# Side-chain replacements in a minibinder for an IclR-type protein

The target was a bacterial HTH iclR-type domain-containing protein.

Target sequence: MVKQQTLETLTRCRALLQVWQRIDAEFPLQYMLCLIEIAADEGLSLSDLATRTQMPLSTVSRIVGALSDHRPKGKSYGLIRVDISATERRRKELSLSPKGRALVGELGEIAPTISG

Starting binder sequence: SREERRREKEKAERDFDFFSDLIGDLQPDLAKLRRKAAGGSKKAARIAAEVEETLRESFEARRKAREIIRRLS

Predicted complex (target, then binder):
């Protein structure tokens, strides 16, 4: 028997998962993790993202392509933007698109910050 | 329409740049991984195979983008 407090937490977890499913019924977990890291620290490079997620650079590059609009084949999500750094030539900087910012805001409304 | 062709060309130009940069980033990494794999690292060999696949897809995407740019120029 799962305790009632745990059931309430699981209900919020279900709501979070349903937000991702609305984007794509099979939205991959690795893509969620990458988007979250970008949202937490906009301006990250691909190498920074690979370090934070502990994924190979090749894996991260595919995910970034899919999350932006640079997927070789298949659906692109349009949740992030890839820009060239103004100060470091050829450095790509990752940030949220307007669609991505709306998504992150929705997630924040479901899972408020724990203050204690 | 003329505006639709302009948008298509601009998207292809952005794709060309994205995949060109990615190819340039991954090729040195692949060379390094291949040296480690030749020295016996099975982990490096597996990662090298993943990088090779990503490079193949990136070259193909860049080629497609270049062809679109040429067609719409």
């Amino acid at each position: 028997m799962v305790k009632q407090q745990t059931l309430e937490t699981l209900t919020r977890c279900r709501a979070l998962l349903q937000v991702w499913q609305r984007i794509d019924a099979e939205f991959p977990l690795q893509y969620m993790l990458c988007l979250i890291e970008i949202a937490a620290d906009e301006g990250l490079s691909l190498s920074d993202l690979a370090t934070r997620t502990q994924m190979p650079l090749s894996t991260v590059s595919r995910i970034v392509g899919a999350l932006s609009d640079h997927r070789p084949k298949g659906k692109s999500y349009g949740l992030i933007r890839v820009d060239i750094s103004a100060t470091e030539r050829r450095r790509k900087e990752l940030s949220l698109s307007p669609k991505g910012r709306a998504l992150v805001g929705e997630l924040g409304e479901i899972a408020p910050t724990i203050s204690g | 329409s003329r505006e639709e062709r302009r948008r298509e060309k601009e998207k292809a130009e952005r794709d060309f740049d994205f995949f060109s940069d990615l190819i340039g980033d991954l090729q040195p990494d692949l060379a390094k991984l291949r040296r480690k794999a030749a020295g016996g690292s099975k982990k490096a060999a597996r990662i090298a195979a993943e990088v090779e696949e990503t490079l193949r897809e990136s070259f193909e995407a860049r080629r497609k983008a270049r062809e679109i740019i040429r067609r719409l120029s």

All structures and binding outcomes described here were computed predictions, not measured results.

## Design 1: D15L and V51I

In the starting binder, the first reference, Asp15 on helix 1 hydrogen-bonded to target His70, and Val51 on helix 2 rested against target Ser58. Replacing them with leucine and isoleucine was disfavored by the calculation. No reliable binding arrangement emerged, and neither replacement could be blamed alone.

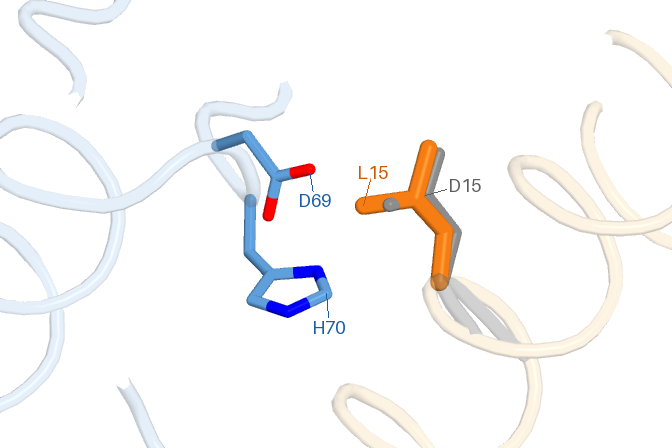
D15L overlaid on the reference pose near target Asp69 and His70, with the old side chain gray, the new one orange and target residues blue. Here and below, any dashes link polar atoms that lie close in one sampled model; some don't hold up in repeat predictions, and the text doesn't count them.

## Design 2: K11E

Binder Lys11, on helix 1, lay against target Asp69 and hydrogen-bonded to its backbone. Glutamate here was predicted to be harmful. The binder could not be placed with confidence, perhaps because glutamate could not donate that bond and brought negative charge toward an aspartate.

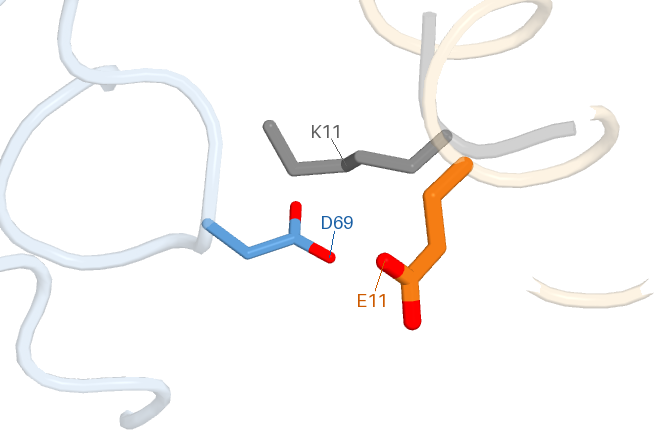
K11E beside target Asp69.

## Design 3: T54V

Thr54, on binder helix 2, touched target Ser58 and hydrogen-bonded to target Arg62. With valine, predicted binding was about the same. Similar in shape but lacking the hydroxyl, valine packed against Arg62, suggesting that the hydrogen bond was dispensable. The reference kept threonine.

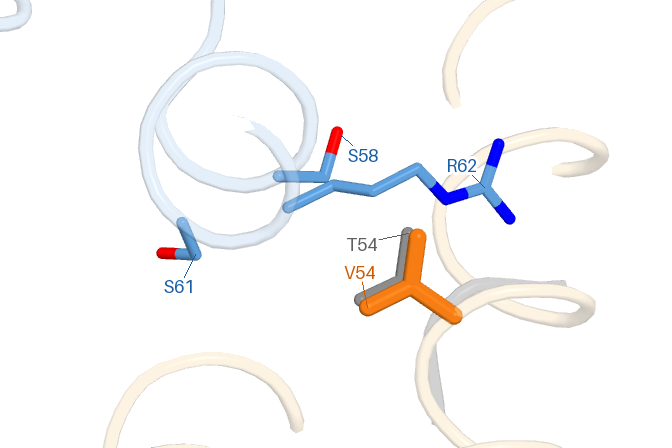
T54V with target Ser58, Ser61 and Arg62.

## Design 4: K11Y

Tyrosine replaced binder Lys11, the partner of target Asp69. This design was predicted to bind more weakly. Its placement was uncertain, but a rigid, neutral ring may have been a poor substitute for a flexible, positive side chain.

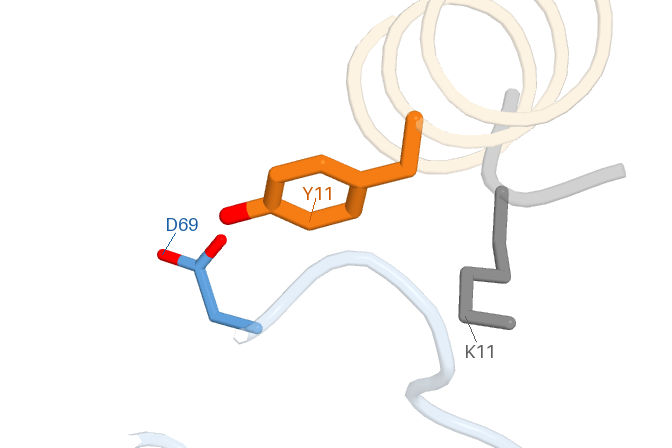
K11Y beside target Asp69.

## Design 5: V51T

Binder Val51, which sat against target Ser58, became threonine, exchanging a methyl for a hydroxyl. The modelled interface improved greatly, and this design became the reference. Thr51 only grazed Ser58, while binder Asp29 and Ile47 gained contacts with target Leu57 and Pro56, respectively. The binder may have settled differently, since the local contact did not explain so large a gain.

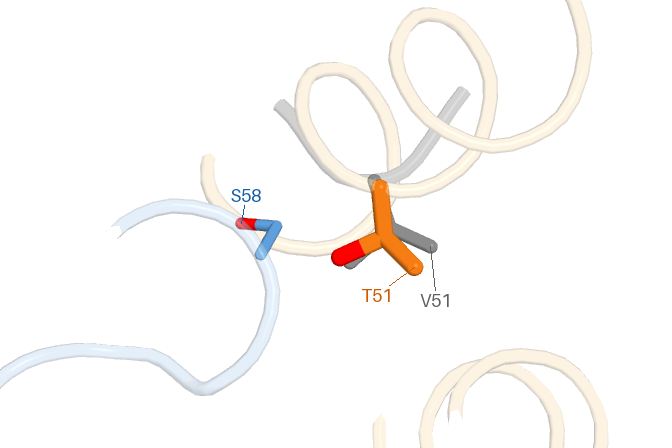
V51T beside target Ser58.

## Design 6: E50G

Glu50, on binder helix 2, only brushed target Ser58 and Arg62. Its replacement by glycine was predicted to be harmless, though it was not carried forward. Contact stayed marginal, so the glutamate had probably contributed little.

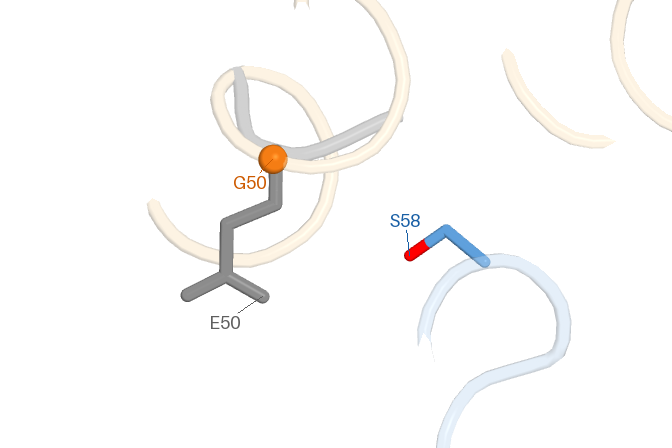
E50G near target Ser58.

## Design 7: D15R

Arginine replaced binder Asp15, the hydrogen-bond partner of target His70. The modelled interface deteriorated. Arg15 leaned on His70 and bonded to the backbones of target Asp69 and Arg71, and binder Glu57 reached target Pro72. However, binder Lys11 and Arg14 both lost their hold on Asp69. A third positive side chain may have displaced these useful neighbors.

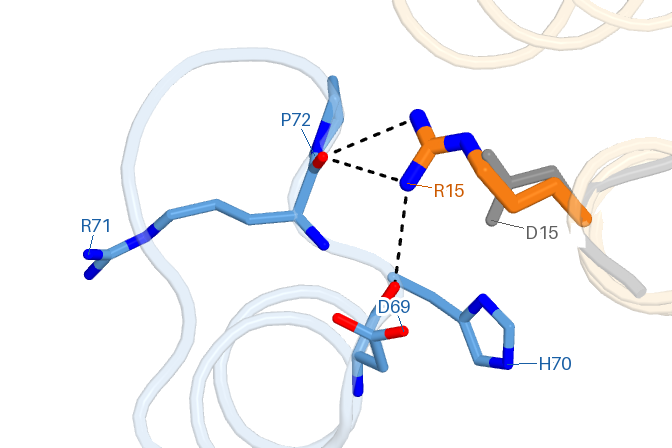
D15R with target Asp69, His70, Arg71 and Pro72.

## Design 8: L22G and L26F

On binder helix 1, Leu22 touched target Ser61 and Leu26 touched target Leu57. They became glycine and phenylalanine, a combination the calculation disfavored. Phe26 spread across target Leu57, Ser58 and Ser61, and binder Thr54 gained contact with Ser58, but Gly22 merely skimmed target Lys92. Lost packing or a helix loosened by glycine could have been responsible, although the replacements were not separated.

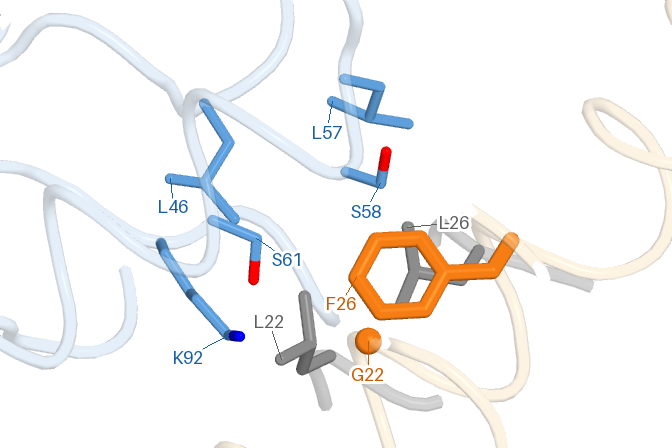
L22G and L26F with target Leu46, Leu57, Ser58, Ser61 and Lys92.

## Design 9: I47K

Ile47, on binder helix 2, rested on target Pro56. With lysine there, the design was predicted to bind much more weakly. Lys47 hardly reached the proline, and binder Asp25 lost its salt bridge to target Lys92. The nonpolar proline ring probably suited a branched hydrocarbon better than a charged chain.

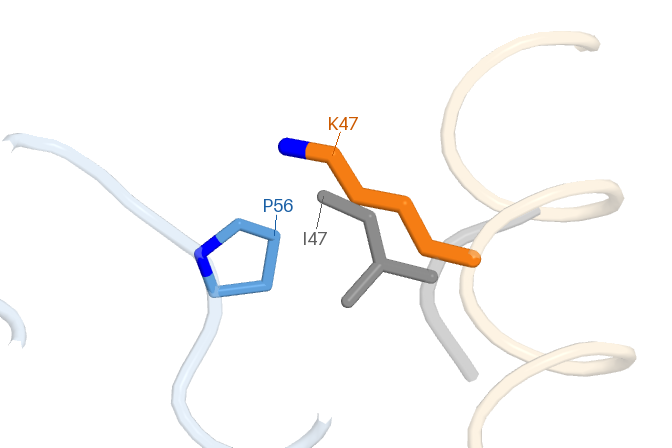
I47K beside target Pro56.

## Design 10: K11F

Binder Lys11, which both touched and hydrogen-bonded to target Asp69, became phenylalanine. The calculation strongly disfavored this replacement. The ring still touched Asp69 but made no hydrogen bond, and binder Ala61 lost contact with target Pro72. Packing alone apparently could not replace lysine's charged amino group.

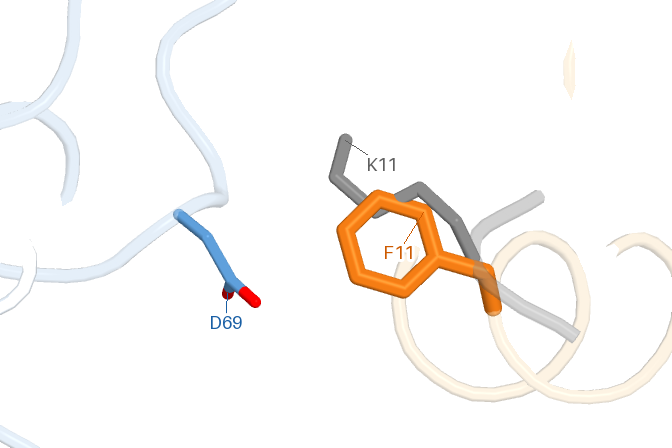
K11F beside target Asp69.

## Design 11: F18K and G24W

On binder helix 1, Phe18 nestled among target Val64, Gly65, His70, Val82 and Lys92, whereas Gly24 had no consistent partner. With lysine and tryptophan in their respective places, the modelled interface deteriorated sharply. No dependable complex was obtained. Putting a charge into the ring's partly nonpolar site was a plausible cause, though tryptophan may have contributed.

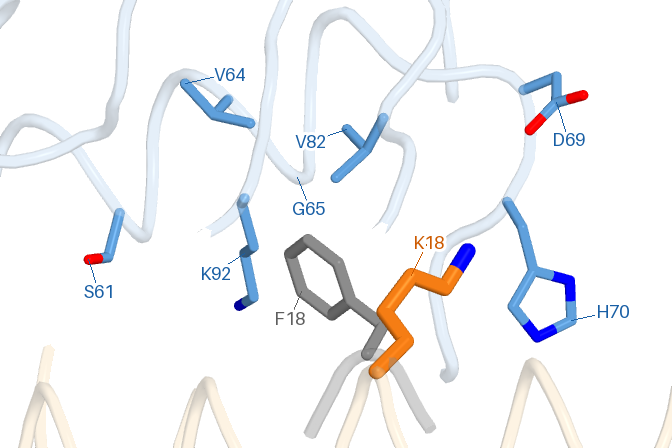
F18K with target Ser61, Val64, Gly65, Asp69, His70, Val82 and Lys92.

## Design 12: F18Y

Tyrosine added a hydroxyl to binder Phe18, in its site by target Val64 and Val82. Predicted binding was essentially unchanged, and the reference kept phenylalanine. Tyr18 retained contact with target His70, Val82 and Lys92 and added a backbone hydrogen bond with Lys92. That bond may have offset the loss of packing on target Val64 and Gly65 and of binder Asp25's salt bridge.

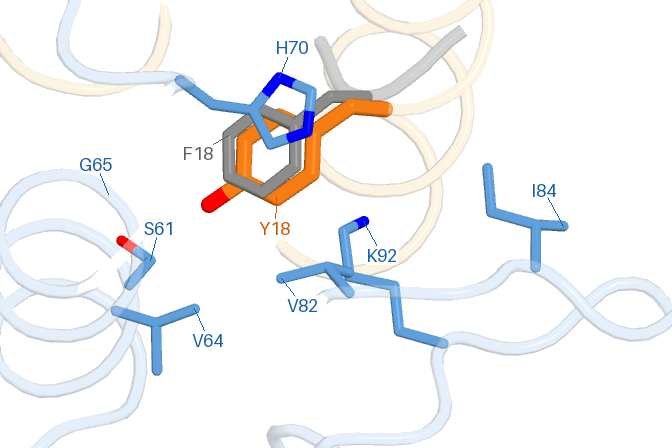
F18Y with target Ser61, Val64, Gly65, His70, Val82, Ile84 and Lys92.

## Design 13: D25S

Asp25, on binder helix 1, formed a salt bridge with target Lys92. Serine in its place was predicted to be harmful. Ser25 made only glancing contact with target Leu57, so it probably gave up the charge pair without being large enough to offer packing in return.

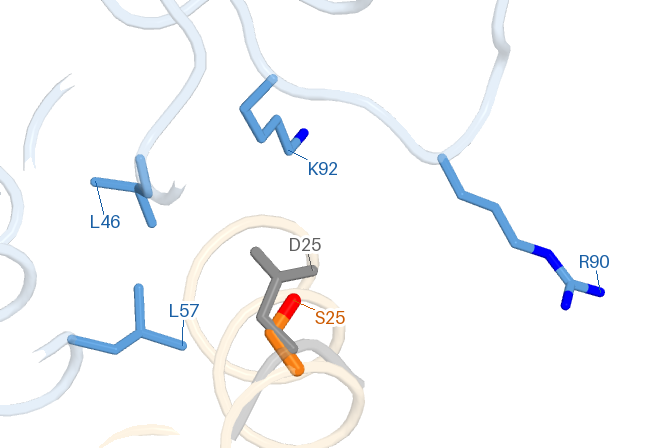
D25S with target Leu46, Leu57, Arg90 and Lys92.

## Design 14: F19T and G24Y

Binder Phe19, on helix 1, lay against His70 and Pro72 in a target loop, while binder Gly24 made no lasting contact. Replacing them with threonine and tyrosine was predicted to weaken binding greatly. Thr19 lost both loop contacts, Tyr24 reached target Arg90, and binder Asp15 came close to the like-charged target Asp69. Taking the ring away from that loop was a likely cause, but was not tested alone.

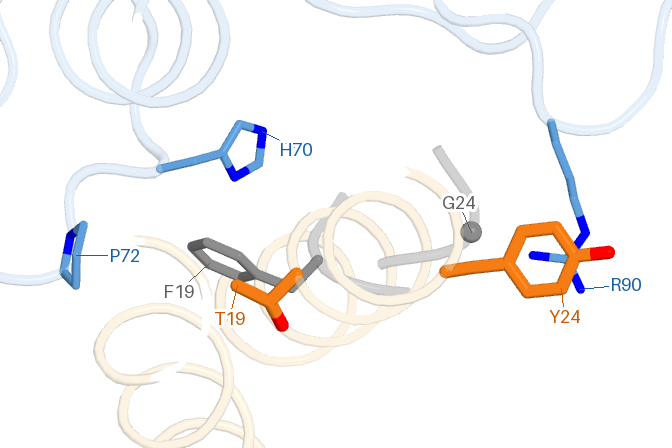
F19T and G24Y with target His70, Pro72 and Arg90.

## Design 15: D21Y

Asp21, on binder helix 1, lay along target Lys92 and formed a salt bridge with it. Tyrosine was predicted to be helpful here, and it joined Thr51 in the new reference. Tyr21 packed against target Ile84 and Lys92, although binder Phe18 and Asp25 lost their interactions with that lysine. Covering nonpolar surface, including the lysine's hydrocarbon stem, apparently outweighed the lost salt bridges.

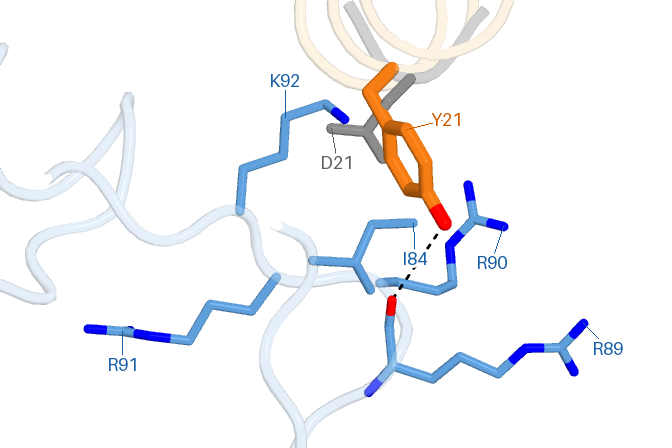
D21Y with target Ile84, Arg89, Arg90, Arg91 and Lys92.

## Design 16: L26K

Lysine replaced binder Leu26, which contacted target Leu57 and Ser58. The modelled interface deteriorated severely. No trustworthy placement remained, plausibly because burying a charge against Leu57 was costly.

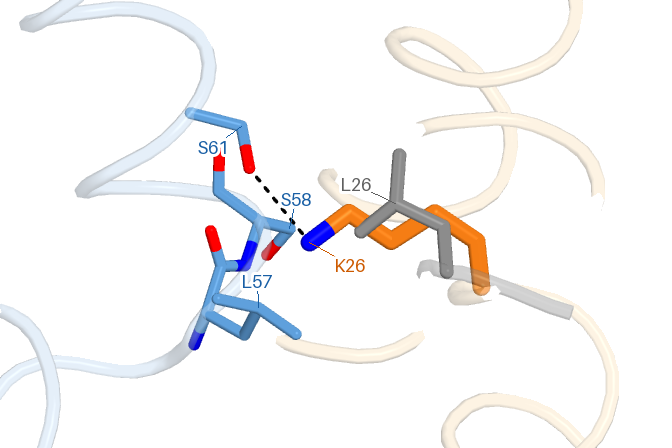
L26K with target Leu57, Ser58 and Ser61.

## Design 17: K11Y and E50S

Binder Lys11, bonded to target Asp69, became tyrosine, and binder Glu50, at the fringe of target Ser58 and Arg62, became serine. Together they were predicted to be very harmful. Tyr11 found no stable partner, binder Arg14 lost its salt bridge to Asp69, and Ser50 stayed peripheral. The earlier K11Y and E50G results pointed to tyrosine as the likelier cause.

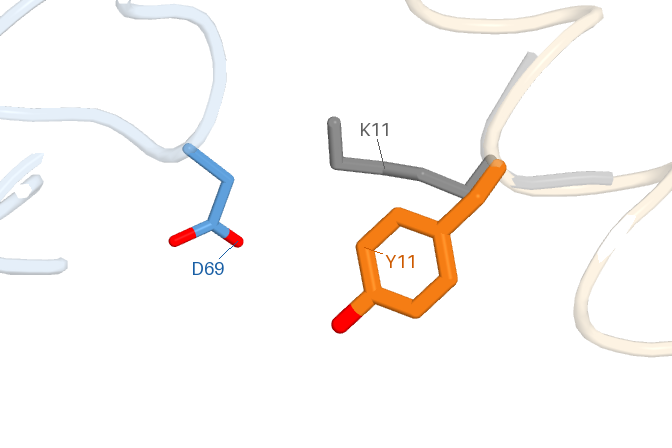
K11Y near target Asp69.

## Design 18: E57D

Glu57, on binder helix 2, formed a salt bridge with target Arg62. Shortening it to aspartate made little difference to the calculation. The bridge persisted, suggesting that either acid could reach the flexible arginine. Glutamate stayed in the reference.

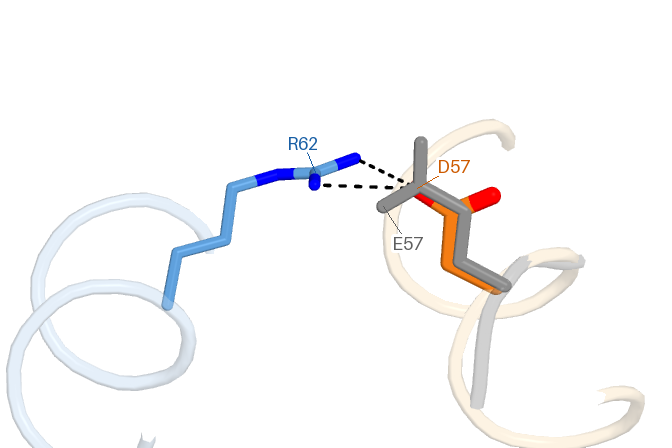
E57D beside target Arg62.

## Design 19: Y21F and D25L

Binder Tyr21 rested on target Ile84 and Lys92, while binder Asp25 only skirted target Leu46 and Leu57. With phenylalanine and leucine in their places, the design was predicted to bind more tightly and became the reference. Phe21 packed against Leu46 and Lys92, Leu25 covered both target leucines, and binder Thr51 gained a hydrogen bond to target Ser58. The pair probably formed a more continuous hydrophobic surface, though their separate contributions were unknown.

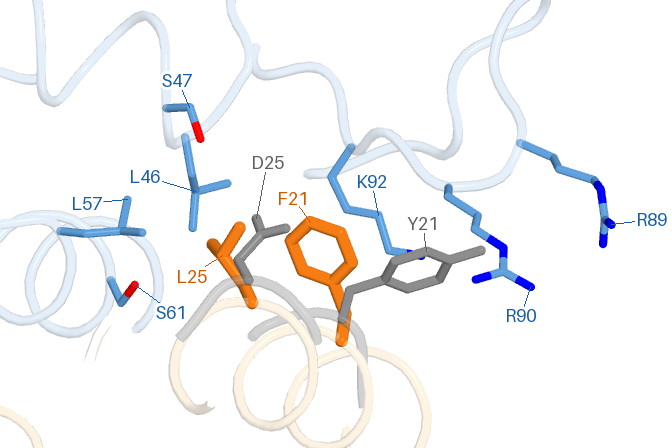
Y21F and D25L with target Leu46, Ser47, Leu57, Ser61, Arg89, Arg90 and Lys92.

## The resulting binder and the target's preferences

Design 19 was the best overall. It carried D21F, D25L and V51T, had a confidently modelled interface, and was strongly favored over the start by the calculation.

Final binder sequence: SREERRREKEKAERDFDFFSFLIGLLQPDLAKLRRKAAGGSKKAARIAAETEETLRESFEARRKAREIIRRLS

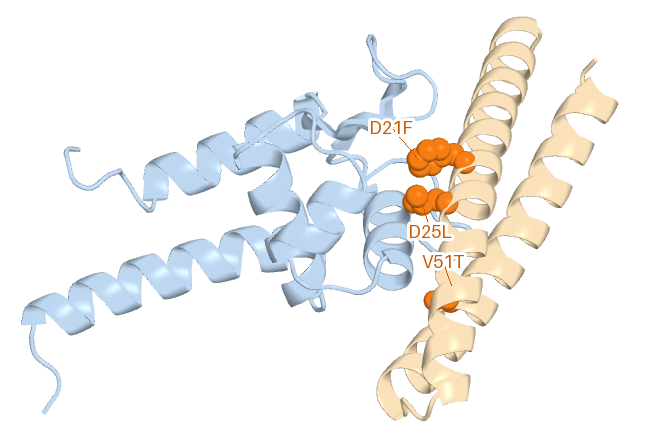
The whole final complex, with the target pale blue, the binder pale orange and the side chains from D21F, D25L and V51T as orange spheres.

The predictions favored a hydrophobic face on binder helix 1. It had aromatic rings at position 18 against target His70 and Val82, at 19 against target His70 and Pro72, and at 21 against target Leu46 and Lys92. Binder leucines at 22, 25 and 26 extended this face over target Ser61, Leu46 and Leu57.

Around that face, the calculation preferred binder Lys11 and Arg14 at target Asp69, and binder Asp15 at target His70. On binder helix 2, it favored nonpolar Ile47 at target Pro56 and small, polar Thr51 at target Ser58. Opposite target Arg62, it accepted either acid at binder position 57 and threonine or valine at 54, while position 50 tolerated glycine.

The predictions argued against an acid or a ring at binder position 11, arginine at 15, serine at 25, and lysine at 26 or 47. Less directly, paired replacements cautioned against removing the rings at 18 and 19 or the leucine at 22.